The target was a bacterial thiamine-binding protein domain-containing protein.

Target sequence: MPKVVAEVSIVPVGTKDTGVSRFVAAAIKALAQVAETQGLRYQVGPMGTAIEGDLDAVWQAVRAMQEAVIAEGAQRILTTLRIDDRRDKPENLERKVRAVAEQGAPIERR

Starting binder, a nanobody (both chains numbered sequentially): EVQLVESGGGVVQPGGSLRLSCVASRITVSKSIMAWYRQTPGNQRDWLATIYIDASTKYADSVKGRFTVSRDNAKNTVYLQMNSLRPEDTALYYCRDVVRGYWGQGTLVTVSS

Co-folded model of the target and the binder:
């Protein structure tokens, strides 16, 4: 099955507490459990969580994440999911980076 | 095809207890996140309890302390122990596989004198 890369952000809406860390932690716990059983890789970032793996497993993980936020008491949730599902040959990722570098763009700075 | 079959519903007096069962096929309950919901006529299904893959549990405030979710992995079964039942607990009770999005058919619980 083709693998996808996704980014998910889950924001509880209308909570009295401006901190969302409890809800994000619950979502990541659910993601981690699905990832272990479904072979997903993920990385928690400052603006969201990147997920890599089978498309169907990504949908299952996002469902589980949202329901985990409900289980923490959220009454309203805004979930944003972006999926990059590239099914053509993965031929030019390295060339695209190299081409940008050849135009003088800094690819990475520490 | 995944099937979830609930059983154990019935008529019980206020203050009574029931244990609901959800037998799963074609999935392994210990490798999924399983939940219980209930529904009254004209309303959406309300979340009640979840048991996670690591066996940790969470409950809605309305049932916390009265209901306990558990599972028996050898029988591939999830349970909902319902104690101190009230008339407002009368509903159709559903088991759910949260990961794959499946629902059972439901089992009816009626709490009345």
């Amino acid at each position: 099955m083709p693998k996808v890369v996704a980014e998910v952000s889950i924001v509880p809406v209308g909570t009295k507490d401006t901190g969302v860390s409890r809800f994000v932690a619950a979502a990541i716990k659910a993601l981690a459990q699905v990832a272990e059983t479904q072979g997903l890789r993920y990385q928690v970032g400052p603006m969201g969580t990147a997920i890599e793996g089978d498309l169907d497993a990504v949908w299952q993980a996002v469902r589980a994440m949202q329901e985990a936020v409900i289980a923490e008491g959220a009454q309203r949730i805004l979930t944003t999911l972006r999926i990059d599902d590239r099914r053509d040959k993965p031929e030019n990722l390295e060339r695209k980076v190299r081409a940008v570098a050849e135009q003088g763009a800094p690819i990475e700075r520490r | 095809e995944v099937q979830l079959v609930e059983s154990g519903g019935g008529v019980v007096q206020p203050g009574g207890s029931l244990r609901l069962s959800c037998v799963a096929s074609r999935i392994t309950v210990s490798k999924s996140i399983m939940a219980w919901y209930r529904q009254t006529p004209g309303n959406q299904r309300d979340w009640l309890a979840t048991i996670y893959i690591d066996a940790s549990t969470k409950y809605a405030d309305s049932v916390k302390g009265r209901f306990t979710v558990s599972r028996d992995n050898a029988k591939n079964t999830v349970y909902l122990q319902m104690n101190s039942l009230r008339p407002e607990d009368t509903a159709l009770y559903y088991c759910r596989d949260v990961v794959r999005g499946y629902w059972g058919q439901g089992t009816l619980v009626t709490v009345s004198s």

Nothing was measured in the laboratory, so all structures and all effects on binding described here are computed predictions.

The first mutant, with phenylalanine in place of Lys58 in the binder's CDR2 loop, was predicted to weaken binding severely. In the starting design, Lys58 formed a salt bridge with the target's Glu72. Phenylalanine has no charge to pair with a carboxylate, and the mutant could not be placed reliably on the target. The ion pair probably helped to anchor the binder, and the starting sequence remained the working design.

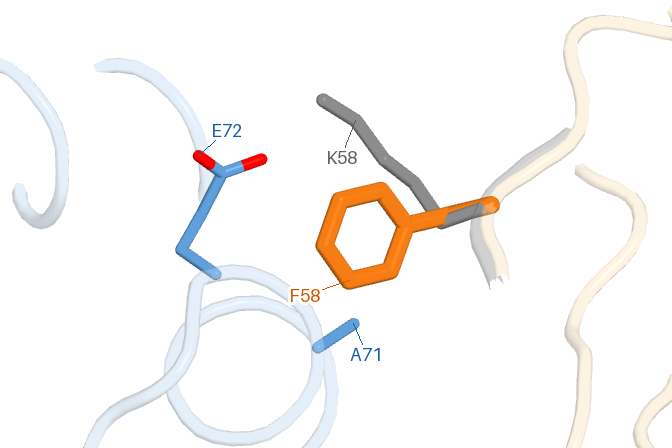
Phenylalanine (orange) in place of Lys58 (gray) near target residues Ala71 and Glu72 (blue), with the mutant overlaid on the working design's pose. Only one of the repeated predictions is pictured each time, with dashes for its possible hydrogen bonds; some don't hold up in repeat predictions, and the text doesn't count them.

Proline in place of Ile53, also in CDR2, was expected to reduce affinity sharply. Ile53 lay against the target's Gln33 and was hydrogen-bonded to it through the backbone. Proline removes the backbone NH and restricts the shape of the loop, either of which could have disturbed this arrangement. No dependable binding mode emerged, and Ile53 was kept.

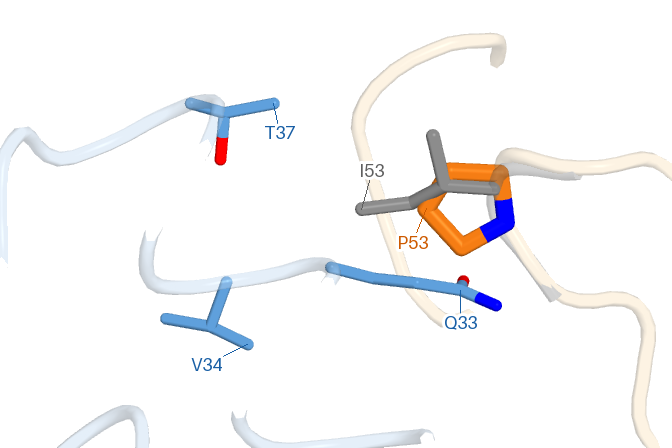
Proline in place of Ile53, overlaid on the working design's pose near the target's Gln33, Val34 and Thr37.

With serine in place of Thr28 in CDR1, predicted affinity was essentially unchanged. Neither residue touched the target consistently, so removing a methyl group here probably mattered little. A backbone hydrogen bond appeared between the binder's Asp54 and the target's Gln33 without evident benefit, and the change was not adopted.

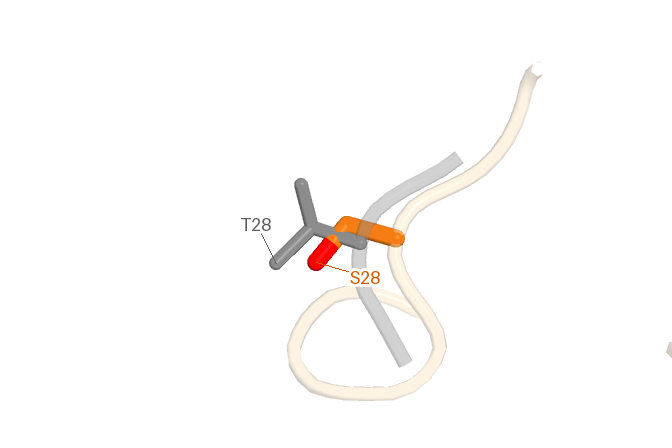
Serine in place of Thr28, with no target residue close enough to be drawn.

The mutant with alanine in place of Ile53 ranked far lower than the working design. Alanine retains an ordinary backbone but lacks most of the hydrocarbon that isoleucine laid against the target's Gln33. The position of the binder became uncertain, which suggested that the side chain mattered as well as the backbone hydrogen bond. The change was discarded.

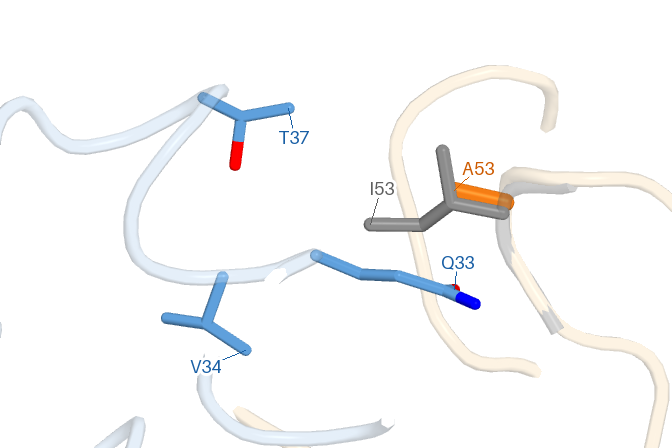
Alanine in place of Ile53, superimposed on the working design's pose beside the target's Gln33, Val34 and Thr37.

Leucine in place of Ile53 was predicted to destabilize the complex greatly and was not retained. It yielded no reliable arrangement to compare with isoleucine's contacts at the target's Gln33. Leucine has the same size and similar hydrophobicity, but branches one carbon farther from the backbone. The site therefore seemed sensitive to shape, perhaps favoring a branch at the beta carbon.

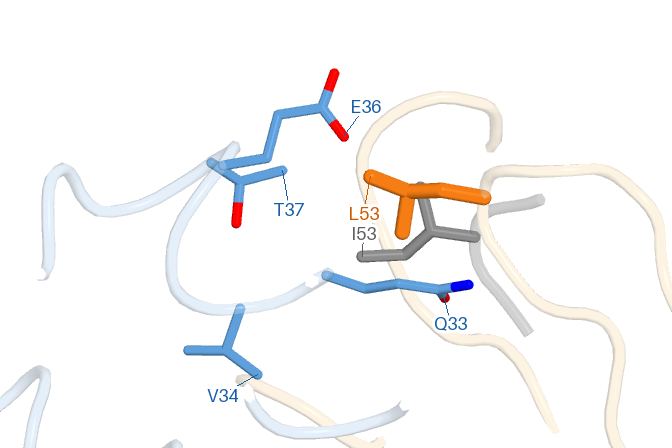
Leucine in place of Ile53, shown with the target's Gln33, Val34, Glu36 and Thr37.

For tyrosine in place of Ile53, predicted affinity was far lower. The packing and backbone hydrogen bond at the target's Gln33 gave way to an ill-defined complex. A long, flat ring may have been a poor substitute for a compact, branched side chain against this helix. The working design stayed as it was.

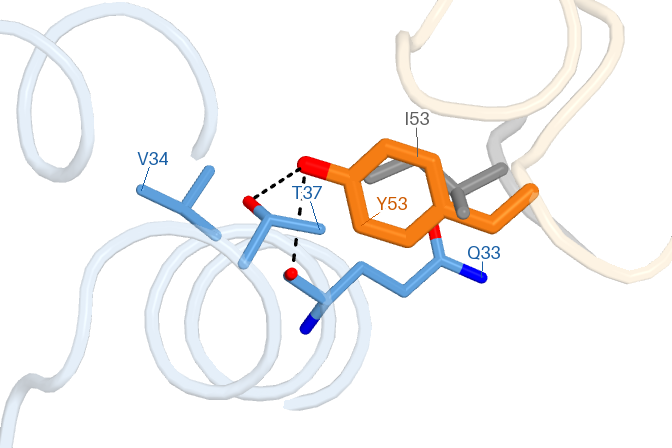
Tyrosine in place of Ile53 beside the target's Gln33, Val34 and Thr37.

Glutamate in place of Val98, in CDR3, was expected to reduce affinity drastically. Val98 rested on the target's Ala64 and Glu67, whereas the mutant found no convincing position. The change would have put a negative charge beside both a nonpolar methyl group and another carboxylate, making poor solvation and repulsion plausible causes. It was dropped.

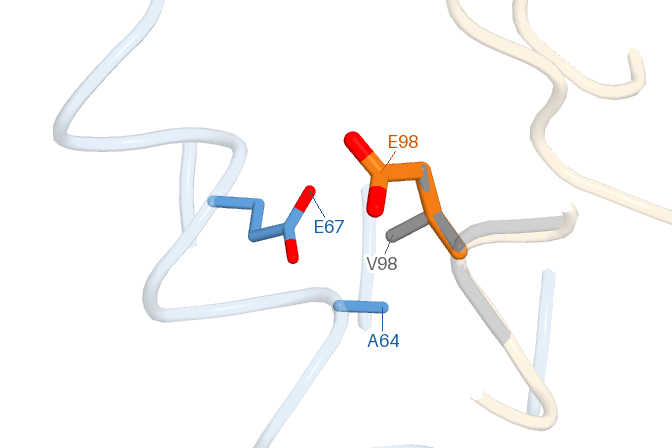
Glutamate in place of Val98, overlaid on the working design's pose near the target's Ala64 and Glu67.

Glutamate in place of Val99, the next residue in CDR3, was predicted to strengthen binding. Valine had packed against the target's Gln60 and formed a backbone hydrogen bond with Arg63. Glutamate preserved both interactions and also reached Val34. Elsewhere, the binder's Arg100 settled against Gln60 and its Asp54 gained a backbone hydrogen bond to Gln33, while its Ser56 lost a hydrogen bond to Lys29. Glu99 formed no salt bridge, so the benefit may have come from the reach of its slender, flexible side chain and the accompanying adjustments. This mutant became the working design.

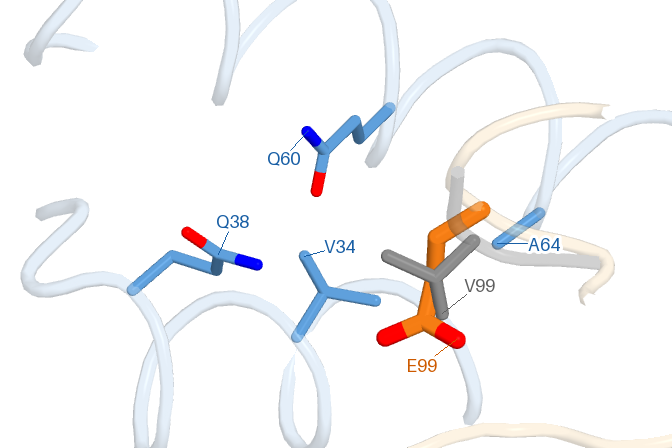
Glutamate in place of Val99 among the target's Val34, Gln38, Gln60 and Ala64.

On this background, the mutant with proline in place of Val98 ranked lower. Proline still touched the target's Glu67 but gave up valine's contact with Ala64. The binder's Glu99 also lost its packing on Gln60, and Asp54 its backbone hydrogen bond to Gln33, although Ser56 regained its bond to Lys29. The rigid ring probably covered less of the helix and shifted the neighboring part of CDR3. Val98 was kept.

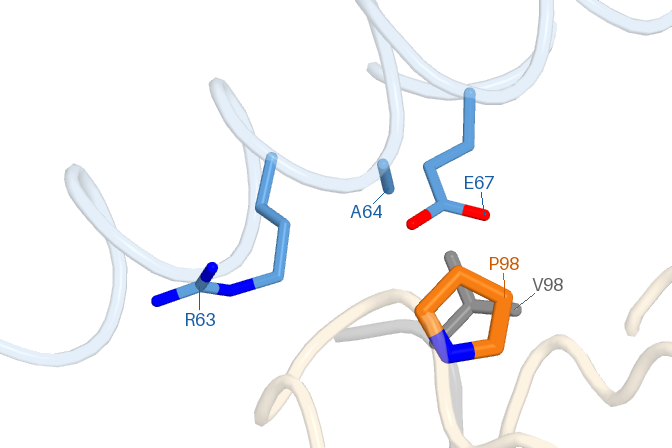
Proline in place of Val98, shown with the target's Arg63, Ala64 and Glu67.

Threonine in place of Ile53 was predicted to weaken binding. In the working design, isoleucine packed against the target's Gln33 and Thr37. Threonine kept the backbone hydrogen bond to Gln33 and added another hydrogen bond to it, but lost that packing. The binder's Tyr52 came to rest on Gln33, while Asp54 lost its packing and backbone bond there. Threonine's beta branch may have helped preserve the binding mode, but a hydroxyl apparently could not replace the missing hydrocarbon. The change was not carried forward.

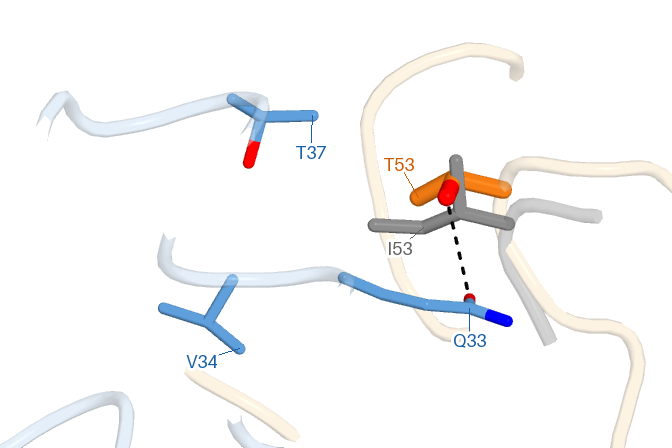
Threonine in place of Ile53 next to the target's Gln33, Val34 and Thr37.

Tryptophan in place of Tyr52, in CDR2, was expected to enhance affinity. Tyrosine had only grazed the target's Ala30, Gln33, Ala68 and Ala71, whereas tryptophan packed against Ala30, Glu67 and Ala68. Alanines leave shallow nonpolar space on a helical surface, and the larger indole ring probably filled it better. Nearby, the binder's Ile33 reached Ala64, and its Trp47 and Thr50 formed hydrogen bonds with Glu67. The gain came despite the loss of the salt bridge from the binder's Arg96 to Glu67 and of packing by Val98 on Ala64 and Arg100 on Gln60. Trp52 joined Glu99 in the working design.

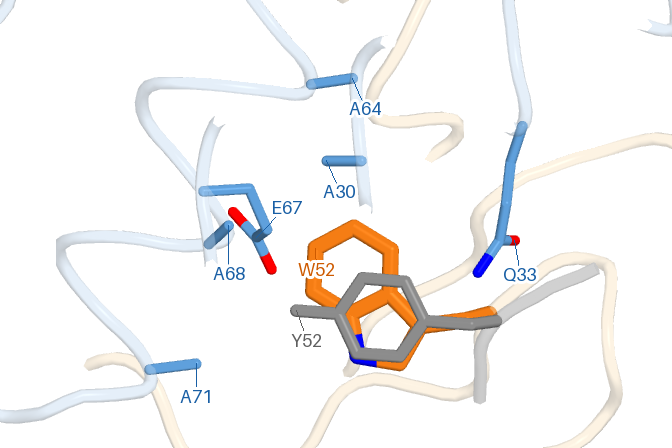
Tryptophan in place of Tyr52 among the target's Ala30, Gln33, Ala64, Glu67, Ala68 and Ala71.

With tryptophan in place of Val98, predicted affinity was higher. Valine by then touched only the target's Glu67, but tryptophan extended over Ala64, Glu67, Ala68 and Ala71. A broad, uncharged ring seemed well suited to this alanine-rich helix face, consistent with the poorer results for glutamate and proline. The binder's Trp52 gained packing on Lys29 and Gln33, its Ile33 moved from Ala64 to Ala30, and its framework residues Tyr37 and Trp47 lost hydrogen bonds to Glu67. The working design now carried Trp52, Trp98 and Glu99.

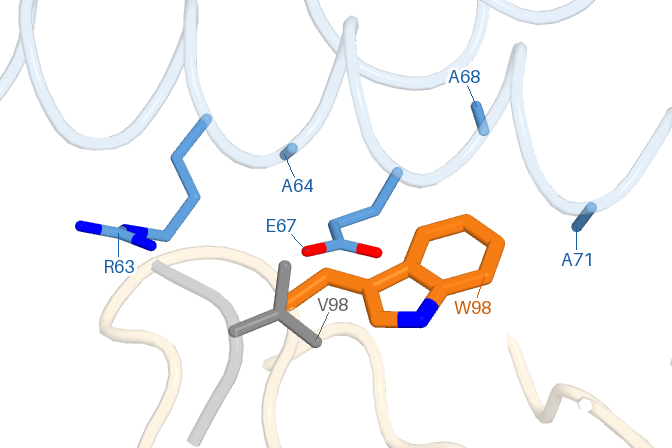
Tryptophan in place of Val98, shown with the target's Arg63, Ala64, Glu67, Ala68 and Ala71.

Phenylalanine in place of Ile53 was predicted to destabilize the complex severely. The ring retained isoleucine's contacts with the target's Gln33 and Thr37, including the backbone hydrogen bond, and also reached Glu36. The binder's Glu99 recovered a backbone bond to Arg63. However, the adjacent binder residue Asp54 lost its hydrogen bonds and packing with Gln33, suggesting that the ring was accommodated at its neighbor's expense. Isoleucine was retained.

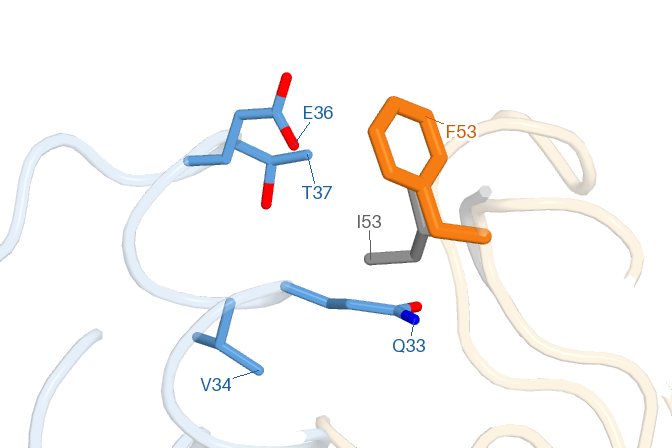
Phenylalanine in place of Ile53 beside the target's Gln33, Val34, Glu36 and Thr37.

The mutant with isoleucine in place of Lys58 ranked far below the working design and was set aside. The change removed the charge that paired with the target's Glu72, and no trustworthy binding mode was obtained. Together with the phenylalanine result, this suggested that nonpolar side chains could not replace the salt bridge, even with both new tryptophans present.

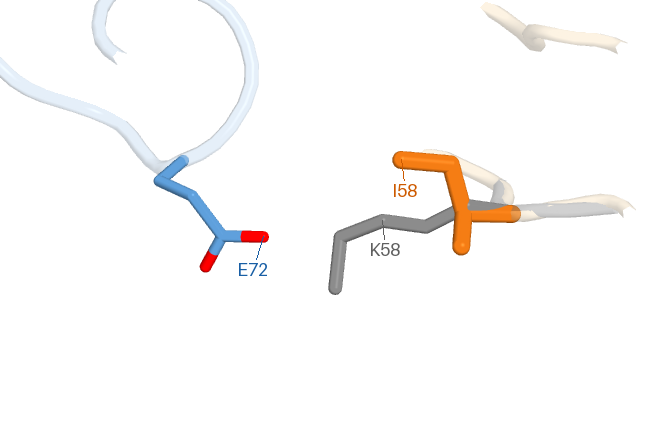
Isoleucine in place of Lys58, overlaid on the working design's pose near the target's Glu72.

Aspartate in place of Arg100, in CDR3, was expected to reduce affinity greatly. Arginine lay along the target's Gln60 and hydrogen-bonded to it, whereas the mutant's placement was unresolved. Aspartate is much shorter, cannot donate a side-chain hydrogen bond when charged, and added a negative charge beside the binder's Glu99. Any of these differences could have contributed, and Arg100 stayed.

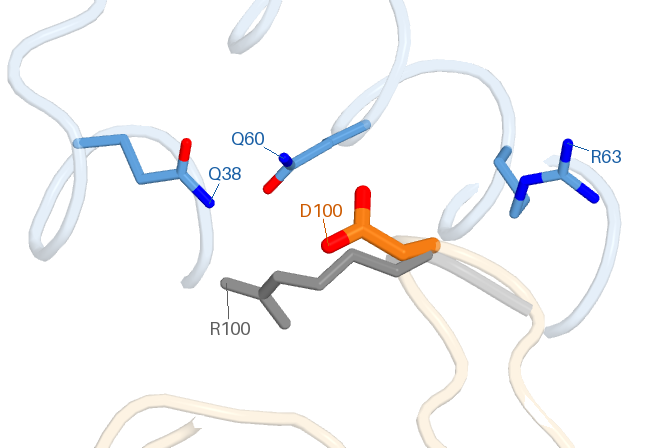
Aspartate in place of Arg100, superimposed on the working design's pose near the target's Gln38, Gln60 and Arg63.

Tyrosine in place of Glu99 was predicted to weaken binding sharply. It kept glutamate's packing on the target's Val34 and Gln60 and added Ala64, while the binder's Tyr37 regained its hydrogen bond to Glu67. In CDR2, however, Ile53 lost contact with the target's Thr37, and Asp54 lost its packing and backbone bond with Gln33. The local contacts did not explain the large decline, although the bulky ring may have shifted the binder enough to loosen CDR2. Glu99 was kept.

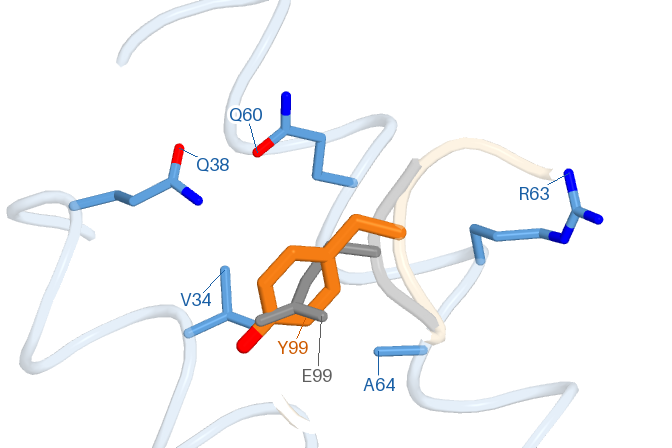
Tyrosine in place of Glu99 among the target's Val34, Gln38, Gln60, Arg63 and Ala64.

The best design overall carried tryptophan in place of Tyr52, tryptophan in place of Val98 and glutamate in place of Val99. It ranked far higher than the starting nanobody, and its interface was modelled with confidence.

Final sequence: EVQLVESGGGVVQPGGSLRLSCVASRITVSKSIMAWYRQTPGNQRDWLATIWIDASTKYADSVKGRFTVSRDNAKNTVYLQMNSLRPEDTALYYCRDWERGYWGQGTLVTVSS

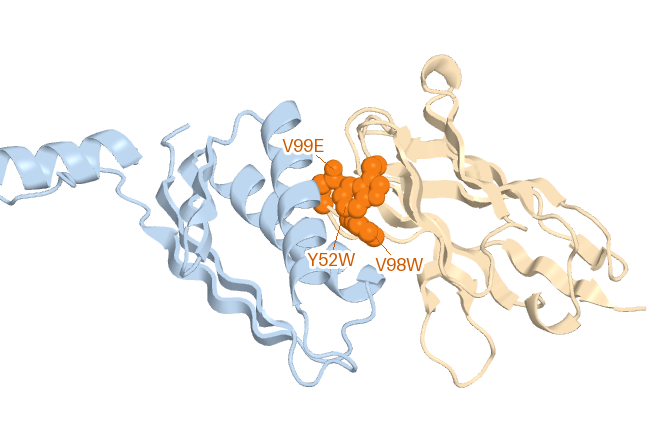
The final complex, with the target in pale blue, the binder in pale orange and the side chains that differ from the start as orange spheres.

On this target, the predictions favored broad aromatic cover of an alanine-rich helical surface, flanked by polar anchors. Tryptophan suited binder position 52, over the target's Lys29, Ala30 and Gln33, and position 98, over Ala64, Glu67, Ala68 and Ala71. Position 53 favored compact, nonpolar, beta-branched isoleucine against Gln33 and Thr37, with the binder's Asp54 hydrogen-bonded to Gln33. Position 58 favored positively charged lysine opposite Glu72, position 99 flexible glutamate against Val34 and Gln60, and position 100 long, hydrogen-bonding arginine beside Gln60. The final model also included a salt bridge from the binder's Arg96 to Glu67 and a hydrogen bond from its Ser56 to Lys29, though neither position was varied.

The predictions disfavored nonpolar residues at binder position 58, glutamate or proline at 98, aspartate at 100 and every replacement tried at 53. Aromatic rings were also disfavored at 53 and 99, where their added contacts came with the loss of the binder's Asp54 interactions with the target's Gln33.